User: The target is the manganese transport regulator from Actinomycetota, and the binder is an antibody Fv, with each chain numbered sequentially from its first residue.

Target sequence: MPAGAFERYLEVIYGITAEGREVRVKEIAAALSVSNPSVSEMVDRLVDNGFVTHDKYSHIALTPKGRRVAKGLDRKHETIKSFFINVLDVDEDVADRDACEIEHVISDETLNRLVSYLDSLSP

Starting binder sequence: VH: EVQLVESGGDLVKPGGSLKLSCAASRFRSNLLRMSWVRQTPDKRLEWVATILLVRGTQYYPDSVKGRFTISRDNAKNTLYLQMSSLRSEDTAMYYCARDDFFYFEYWGQGTSVTVSS VL: DVVMTQTPLSLPVSLGDQASISCRSSQSLQDHRGISYLHWYLQKPGQSPKVLMYKVGFRASGVSDRFSGSGSGTDFTLKISRVEAEDLGVYFCSQSRKLRHTFGAGTKLELK

In silico complex, binder last:
Amino acid sequence: MPAGAFERYLEVIYGITAEGREVRVKEIAAALSVSNPSVSEMVDRLVDNGFVTHDKYSHIALTPKGRRVAKGLDRKHETIKSFFINVLDVDEDVADRDACEIEHVISDETLNRLVSYLDSLSP
Amino acid sequence: EVQLVESGGDLVKPGGSLKLSCAASRFRSNLLRMSWVRQTPDKRLEWVATILLVRGTQYYPDSVKGRFTISRDNAKNTLYLQMSSLRSEDTAMYYCARDDFFYFEYWGQGTSVTVSS
Amino acid sequence: DVVMTQTPLSLPVSLGDQASISCRSSQSLQDHRGISYLHWYLQKPGQSPKVLMYKVGFRASGVSDRFSGSGSGTDFTLKISRVEAEDLGVYFCSQSRKLRHTFGAGTKLELK
Repeated sequence: MPAGAFERYLEVIYGITAEGREVRVKEIAAALSVSNPSVSEMVDRLVDNGFVTHDKYSHIALTPKGRRVAKGLDRKHETIKSFFINVLDVDEDVADRDACEIEHVISDETLNRLVSYLDSLSP
Repeated sequence: EVQLVESGGDLVKPGGSLKLSCAASRFRSNLLRMSWVRQTPDKRLEWVATILLVRGTQYYPDSVKGRFTISRDNAKNTLYLQMSSLRSEDTAMYYCARDDFFYFEYWGQGTSVTVSS
Repeated sequence: DVVMTQTPLSLPVSLGDQASISCRSSQSLQDHRGISYLHWYLQKPGQSPKVLMYKVGFRASGVSDRFSGSGSGTDFTLKISRVEAEDLGVYFCSQSRKLRHTFGAGTKLELK
């Protein structure tokens, strides 16, 4: 399963957690518009890789490792959005939508080059 | 480690002018977005200016628009707030802050402005 | 402008207590991801404000896991699981969903 699929699940799990709601398979499935069996299968893989815990009462929670991935996804979004708004003066809603789509498909190499470019800009 | 240091705060009379400075040092990345935020004597915080450092675009709330100008000297890596037509309600501690990612991640120590007869 | 309302304005505690601070916005703070641009700053006595939490639930560098944030849209909560002396000060919520960043009035966390 590609790394982007893990990221999308962890982002959703973080969102539900941030709302103060319990995270269960059905809430994830509704948010991603996928079947409960598909979610259960992915959650098992996320548990096996140390990103979440899944207790016997069906509660799903981010581990510290899972929280770090969610935080990294937000940093990706904000880096791309910052470039569009602060450097290119793109409209905020357009930049946010475009950053949302790009953050899950951009390669680490391309993103790192973007970060380096932003760091090299002269005032 | 990273540092924002404001200066230029003073006691001035109503109608007067004052120029605040903010020196930025030890940041590992270019500054893209900088703001001034003030804290009035009742401890309330108010955003008063933002500059986009690559294109020079400036933003202000209505409370200071036309009276305050944010600017930057690229050679000195210094941010400025030029204040004119000062009023008693402009009395505050003025902070500069870095907000590249749309929250005030780093704040300076502040510089005090008092506008009083 | 987006109005930010904090409650309570003063929160007396004993060390070791759990503390909870509420912040409400007059408009939704969510972006297209469903992430809310709601941030928390702590101003300790004699210091400038310092970011504590950003986008609801992300802790800034060096912030204890005793702090947690929750909420979405317009209704947000900051919790401290066990108050320590270093936590005393004024807590401000802030929104940056709109260019005109606005702040709550602050909540002073102080010893009884």

Model: Everything said here about structure or binding is a computed prediction; none of it has been measured in an assay.

User: Take the mutant with heavy R55S and light R33N. Would it bind the target better or worse than the starting design, which is the running best for now?

Model: Far worse, according to the predictions, so the starting design remains the running best. Light Arg33, in CDR-L1, forms salt bridges with the target's Asp74 and Glu78, hydrogen-bonds to its His77, and packs against His77 and Cys100. Asn33 only grazes His77, Asp96 and Cys100. Heavy Arg55, in CDR-H2, lies against the target's Val87 and Leu88, while Ser55 makes only slight contact with Asp89. Asn has no charge to offer two acidic residues, which may account for much of the loss, but the two replacements come together and can't be separated here.

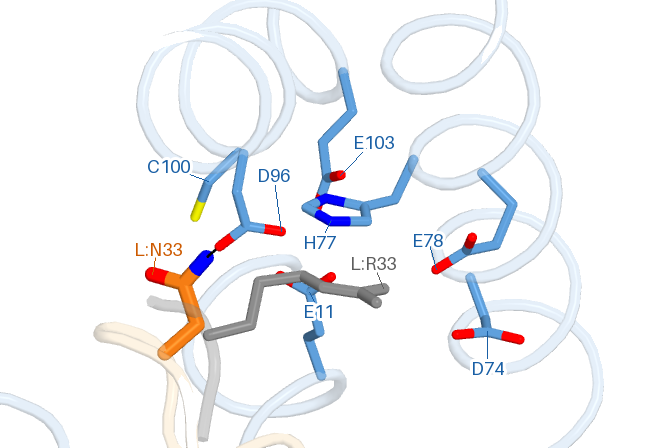
Light R33N near target residues Glu11, Asp74, His77, Glu78, Asp96, Cys100 and Glu103, with the old side chain in gray, the new one in orange and the target's residues in blue. In every panel, a dashed line is a polar contact in that particular model; the discussion ignores those that don't recur across predictions.

User: Now pair light R33N with heavy R33Q instead. Does that mutant outperform the running best at binding?

Model: No, it is predicted to underperform by a wide margin, and the starting design stays in place. Heavy Arg33, in CDR-H1, packs on the target's Asn86 and hydrogen-bonds to it; Gln33 scarcely reaches it. Light Asn33 fares better than a bare loss of contact would suggest: it packs on the target's Glu11 and Cys100 and hydrogen-bonds to His77 and Glu103. What it can't restore is the pair of salt bridges to Asp74 and Glu78. Heavy Asp100 also loses its backbone hydrogen bonds to Ser82 and Asn86. The missing charge is a plausible cause, though the heavy-chain replacement may share in it.

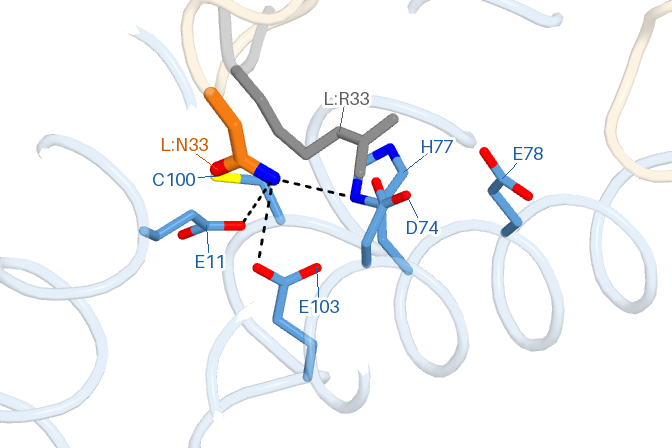
Light R33N near target residues Glu11, Asp74, His77, Glu78, Cys100 and Glu103.

User: Next, light H32S with light K98R. What do these replacements do to the interaction with the target?

Model: They are predicted to tighten it, and this mutant becomes the running best. Light His32, in CDR-L1, hydrogen-bonds to the target's Asp96 through both backbone and side chain, and its side chain also bonds to and packs on Arg97. Ser32 keeps both links to Asp96 but gives up Arg97. Light Lys98, in CDR-L3, has no lasting contact with the target, whereas Arg98 packs on Glu92 and forms salt bridges with Glu92 and Asp93. Those new charge pairs are the likelier source of the gain, although neither replacement is tested alone.

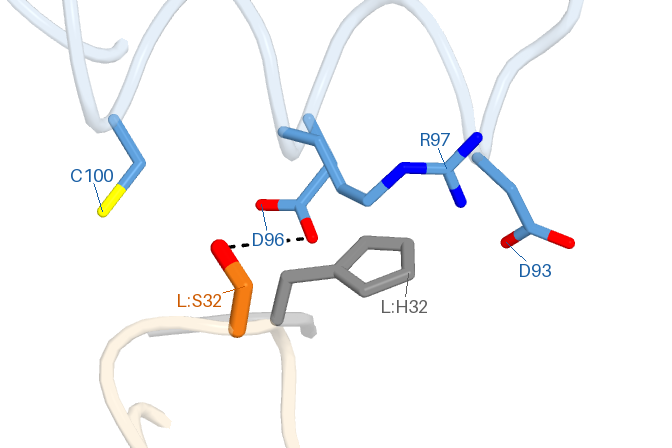
Light H32S near target residues Asp93, Asp96, Arg97 and Cys100.

User: On that new background, try heavy L32Y with light Y37T. Does the mutant bind more tightly than the running best?

Model: No; binding is predicted to be weaker, so both replacements are dropped. Heavy Leu32, in CDR-H1, packs on the target's Asn86, and Tyr32 has no steady contact. Light Tyr37, in CDR-L1, packs on Glu78 and hydrogen-bonds to it, and Thr37 does neither. Some contacts appear elsewhere, including a salt bridge from heavy Arg55 to the target's Asp89, but they evidently don't make up the difference. Thr is much smaller than Tyr and may simply fall short of Glu78; how the loss divides between the two positions is unknown.

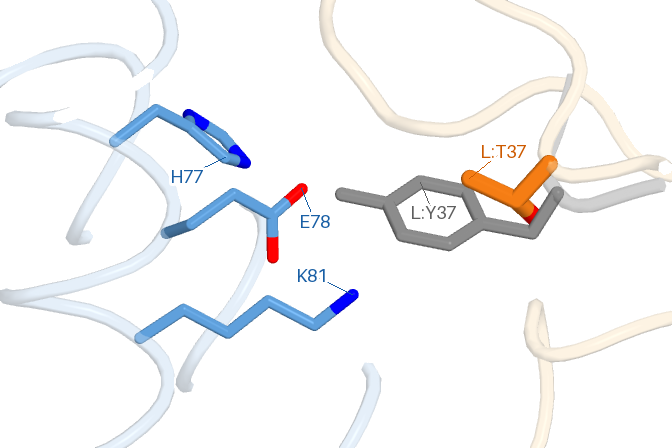
Light Y37T near target residues His77, Glu78 and Lys81.

User: What about heavy L52F together with light R33G? Do they damage binding to the target?

Model: They do; predicted binding suffers severely, and the running best is unchanged. Before the change, heavy Leu52, in CDR-H2, packs on the target's Asn86 and Asp89. Light Arg33 packs on Glu11, His77 and Cys100, bridges to Asp74 and Glu78, and hydrogen-bonds to His77. For the mutant, the modelling settles on no reliable arrangement, so its new contacts can't be read. Gly has no side chain with which to replace any of what Arg33 does, which probably matters, but the bulkier Phe52 could contribute too.

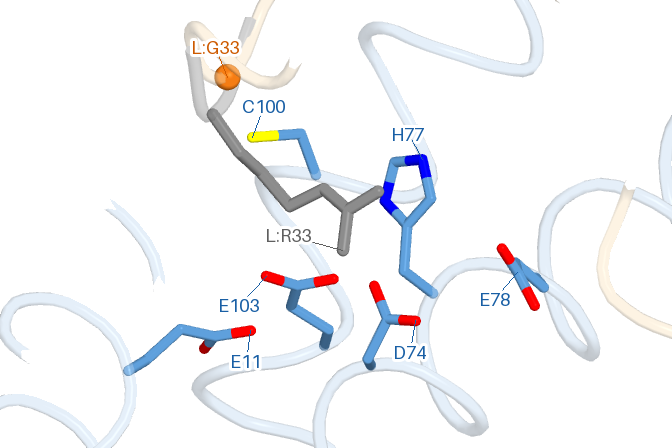
Light R33G near target residues Glu11, Asp74, His77, Glu78, Cys100 and Glu103.

User: Two CDR-L1 replacements now, light R33N and light Y37S. Would that mutant bind better or worse than the running best?

Model: Far worse, by prediction, and neither replacement is kept. Asn33 hydrogen-bonds to the target's Glu11, His77 and Glu103 and packs on Glu11 and Cys100, yet the salt bridges to Asp74 and Glu78 are gone. Ser37 loses both the packing and the hydrogen bond that Tyr37 has with Glu78. Glu78 therefore loses two partners at once, a reasonable explanation for the size of the drop, though not one that assigns shares to the two positions.

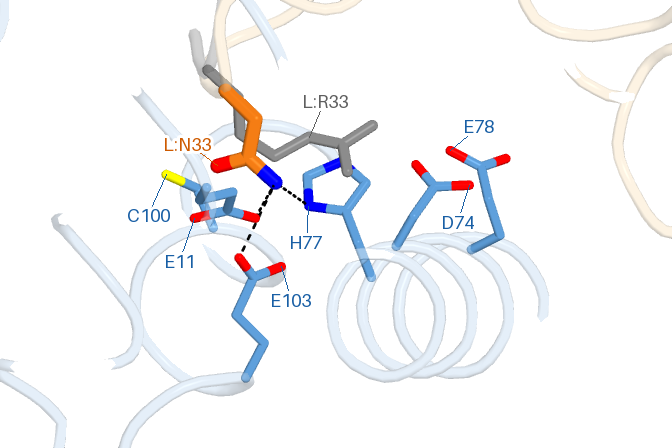
Light R33N near target residues Glu11, Asp74, His77, Glu78, Cys100 and Glu103.

User: A single replacement, light I35M. Does this mutant outperform the running best?

Model: Yes, it is predicted to outperform, and it becomes the running best. Position 35 is in CDR-L1, where Ile35 makes only slight contact with the target's Gly15. Met35 touches Gly15 just as lightly and also reaches Asp74. Nearby, light Arg33 picks up a salt bridge with the target's Glu11. Met is longer and more flexible than Ile, which may help it fit here, but such small direct contacts don't fully explain the gain.

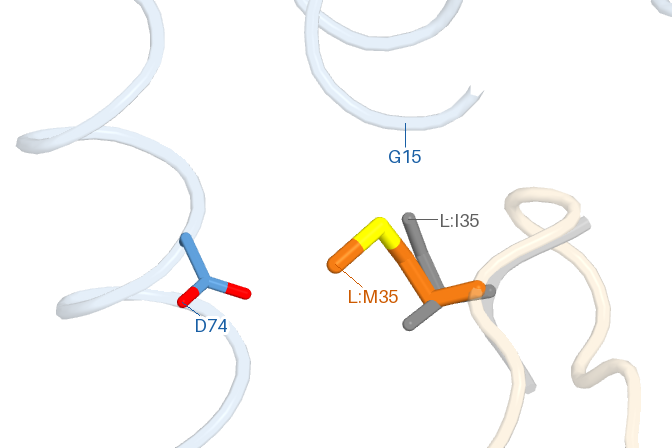
Light I35M near target residues Gly15 and Asp74.

User: Then light R33N by itself, on the Met35 background. What does it do to the interaction?

Model: It is predicted to loosen it greatly, so Arg33 stays. With nothing else altered, the loss belongs to this replacement. Arg33 now bridges to three acidic target residues, Glu11, Asp74 and Glu78, besides its contacts with His77 and Cys100. Asn33 hydrogen-bonds to Glu11, His77 and Glu103 and still packs on His77 and Cys100, but every salt bridge disappears. Other contacts slip as well, among them light Arg98 packing on Glu92. The inference is that polar contacts without a positive charge are a poor substitute beside so many acids.

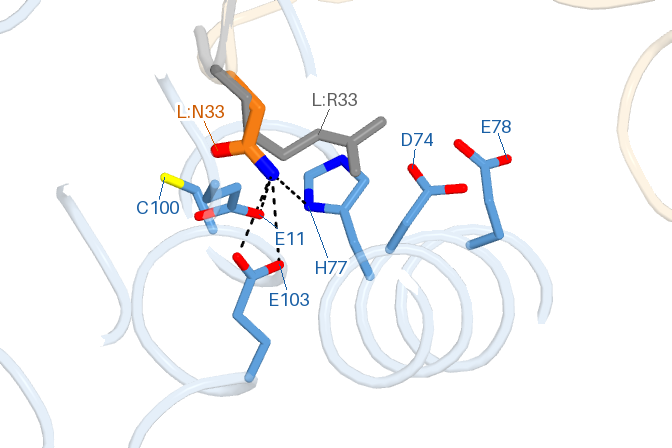
Light R33N near target residues Glu11, Asp74, His77, Glu78, Cys100 and Glu103.

User: Suppose heavy L32Y joins light R33N. Does that mutant bind more tightly than the running best?

Model: No; binding is predicted to be far weaker, and the running best stands. Heavy Leu32 packs on the target's Asn86, Val87 and Leu118, and Tyr32 again holds no steady contact. Light Asn33 again hydrogen-bonds to Glu11, His77 and Glu103 without any salt bridge. Since R33N alone is already predicted to be very damaging on this same background, it is enough to account for a large loss. What Tyr32 adds can't be told.

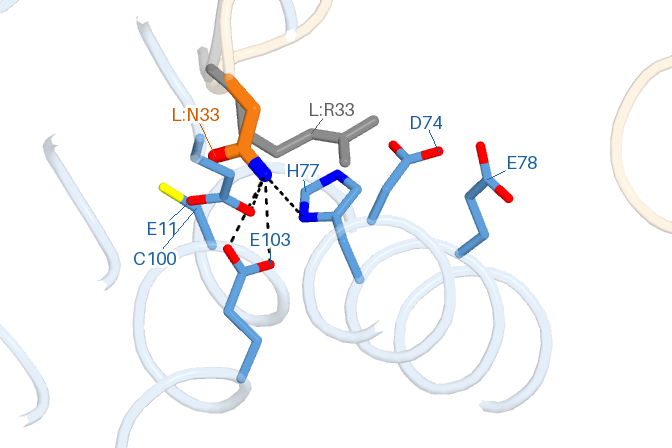
Light R33N near target residues Glu11, Asp74, His77, Glu78, Cys100 and Glu103.

User: Move to the heavy chain alone, with L53A in CDR-H2. Does it damage binding?

Model: It doesn't; predicted binding is stable, about level with the running best, which is kept as it is. Leu53 has no steady contact with the target, and neither does Ala53. Close by, heavy Arg55 trades its packing on the target's Val87 for a side-chain hydrogen bond to that residue's backbone. Trimming a side chain that the target hardly meets would be expected to cost little.

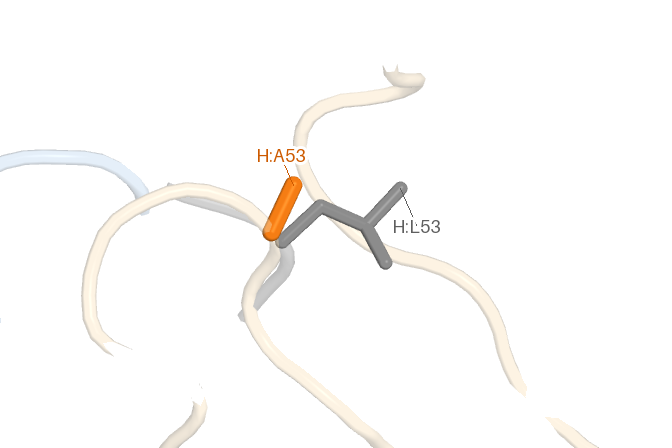
Heavy L53A, with no target residue close enough to be drawn.

User: Back to two light-chain positions that have already changed: S32K and R98V. Would this mutant bind better or worse than the running best?

Model: Worse, the predictions say, so Ser32 and Arg98 remain. Lys32 keeps the backbone hydrogen bond to the target's Asp96 but loses the side-chain one, and it packs on Arg97, a residue of the same charge. Val98 only brushes Glu92, and the salt bridges from Arg98 to Glu92 and Asp93 vanish. Neighboring light Leu99 also stops packing on Ile85 and Glu92. An uncharged Val can't pair with those acids, a likely part of the loss, while the share due to Lys32 stays open.

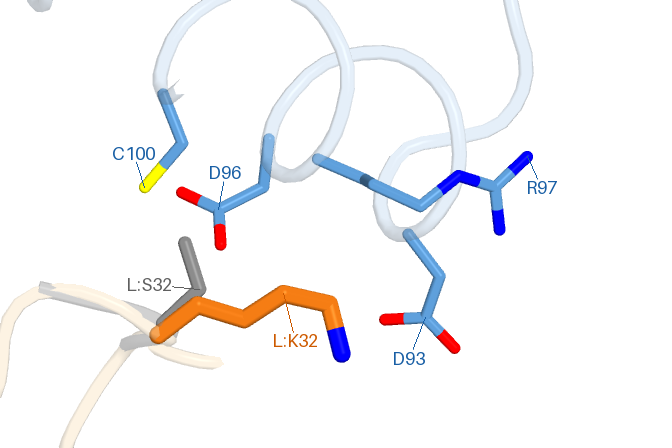
Light S32K near target residues Asp93, Asp96, Arg97 and Cys100.

User: Light S36R and light V56E come next, in CDR-L1 and CDR-L2. Does the mutant outperform the running best?

Model: Yes, it is predicted to outperform, and it takes over as the running best. The direct contacts are modest. Ser36 has no steady contact, and Arg36 ends up close to the target's Arg21, a like charge that should not help by itself. Val56 lightly touches Ala18 and Glu19; Glu56 lightly touches Gly15, Ile16 and Arg21. Having an acid near Arg21 could be favorable, but the contacts leave the improvement largely unexplained. Elsewhere, light Gln30 gains a side-chain hydrogen bond to the backbone of the target's Ala31, while light Ser72 stops packing on Glu19.

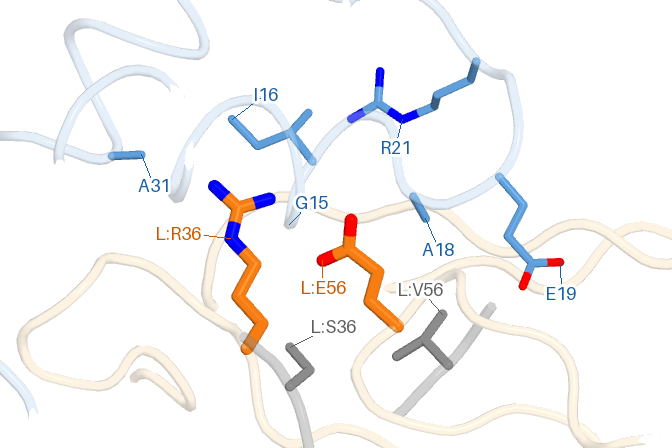
Light V56E and S36R near target residues Gly15, Ile16, Ala18, Glu19, Arg21 and Ala31.

User: Now heavy N30T with light K55H. What do they do to the interaction?

Model: They are predicted to loosen it severely, and both are discarded. Heavy Asn30, in CDR-H1, packs on the target's Asp119 and hydrogen-bonds through its side chain to the backbone of Leu121. Light Lys55, in CDR-L2, forms salt bridges with Asp74 and Glu78. No dependable placement emerges for the mutant, so its contacts are unknown. His is often uncharged near neutral pH and may pair less well with two acids than Lys does, but the replacements aren't separated.

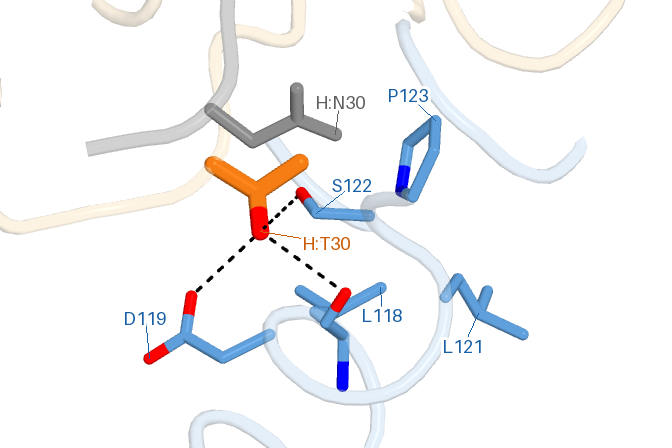
Heavy N30T near target residues Leu118, Asp119, Leu121, Ser122 and Pro123.

User: Light R33N alone once more, this time on the background with Arg36 and Glu56. Does it bind more tightly than the running best?

Model: No, binding is again predicted to be far weaker, and Arg33 is retained. Arg33 still bridges to the target's Glu11, Asp74 and Glu78, hydrogen-bonds to His77, and packs on Glu11, His77 and Cys100. The Asn33 mutant yields no trustworthy pose, so there are no new contacts to compare. The earlier inference still fits: this acidic pocket favors a positive charge that Asn lacks.

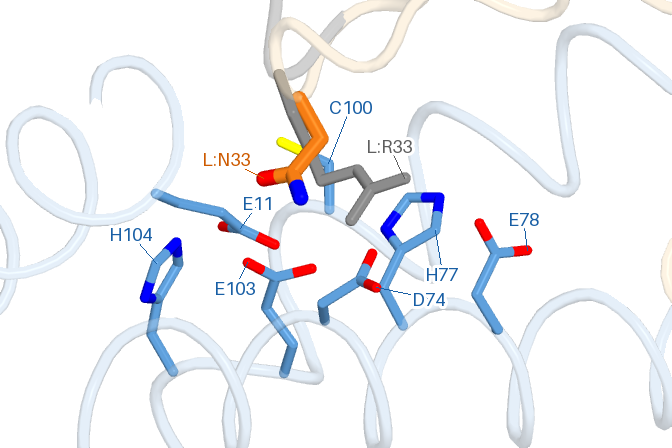
Light R33N laid onto the earlier design's pose, near target residues Glu11, Asp74, His77, Glu78, Cys100, Glu103 and His104.

User: What if the charge is kept, with light R33K, alongside heavy F101V? Does that damage binding?

Model: It does; predicted binding suffers badly, and the running best holds. Lys33 forms salt bridges with the target's Glu11 and Glu103, but not with Asp74 or Glu78, and the hydrogen bond to His77 is lost. Heavy Phe101, in CDR-H3, packs on Glu78 and Ser82, while the smaller Val101 barely meets Glu78. Both positions thus lose contact around Glu78. Keeping a positive charge at light 33 doesn't rescue this pair, but the result can't show how Lys33 would do alone.

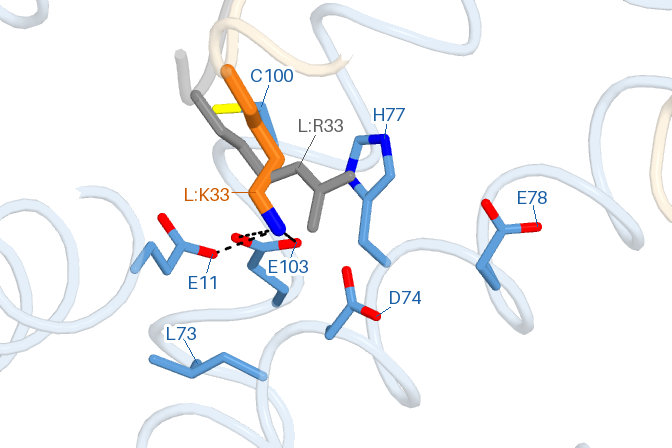
Light R33K near target residues Glu11, Leu73, Asp74, His77, Glu78, Cys100 and Glu103.

User: Which design is best overall, then?

Model: The one carrying light H32S, K98R, I35M, S36R and V56E, with the heavy chain unchanged. It is predicted to bind far better than the starting design.

Final binder sequence: VH: EVQLVESGGDLVKPGGSLKLSCAASRFRSNLLRMSWVRQTPDKRLEWVATILLVRGTQYYPDSVKGRFTISRDNAKNTLYLQMSSLRSEDTAMYYCARDDFFYFEYWGQGTSVTVSS VL: DVVMTQTPLSLPVSLGDQASISCRSSQSLQDSRGMRYLHWYLQKPGQSPKVLMYKEGFRASGVSDRFSGSGSGTDFTLKISRVEAEDLGVYFCSQSRRLRHTFGAGTKLELK

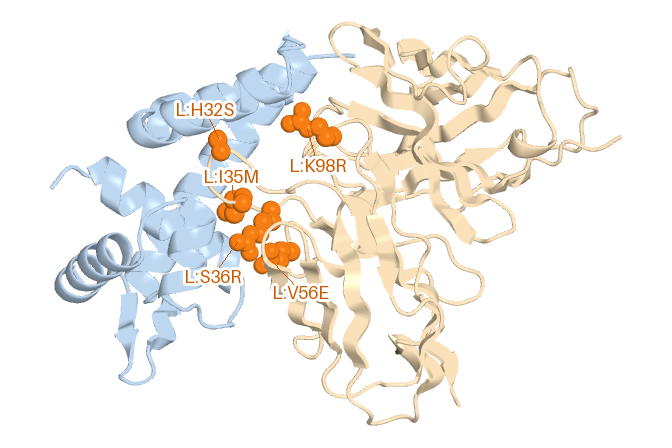
The whole final complex, with the target in pale blue, the binder in pale orange, and the side chains that differ from the start shown as orange spheres.

User: What does this target want from a binder?

Model: Above all, the predictions favor positive charge from the light chain against the target's acidic residues. Light 33 is the clearest case: Arg serves Glu11, Asp74 and Glu78 together, and Asn is very costly even as the only change. Gly and Lys also fare badly there, though only alongside other replacements. Light 98 appears to want Arg, facing Glu92 and Asp93, and light 55 seems well served by Lys; both readings come from paired changes.

Around that charged center, light 37 probably wants Tyr, which both packs on and hydrogen-bonds to Glu78; the smaller Thr and Ser appear only in weaker pairs. Light 32 suits a small polar Ser beside Asp96, again with some doubt, and light 35 favors Met over Ile on its own evidence. Arg36 and Glu56 are favored as a pair, for reasons the contacts leave unclear.

On the heavy chain, Leu32, Arg33, Leu52 and Arg55 meet the stretch from Asn86 to Asp89, Asn30 reaches Asp119 and Leu121, and Phe101 packs on Glu78 and Ser82. Replacements at these positions always coincide with weaker predicted binding, but never in isolation, so keeping them is the cautious choice. Heavy 53 tolerates Ala and looks free to vary. The main thing to avoid is removing the positive charge that faces the acidic patch, even when the newcomer can still form hydrogen bonds.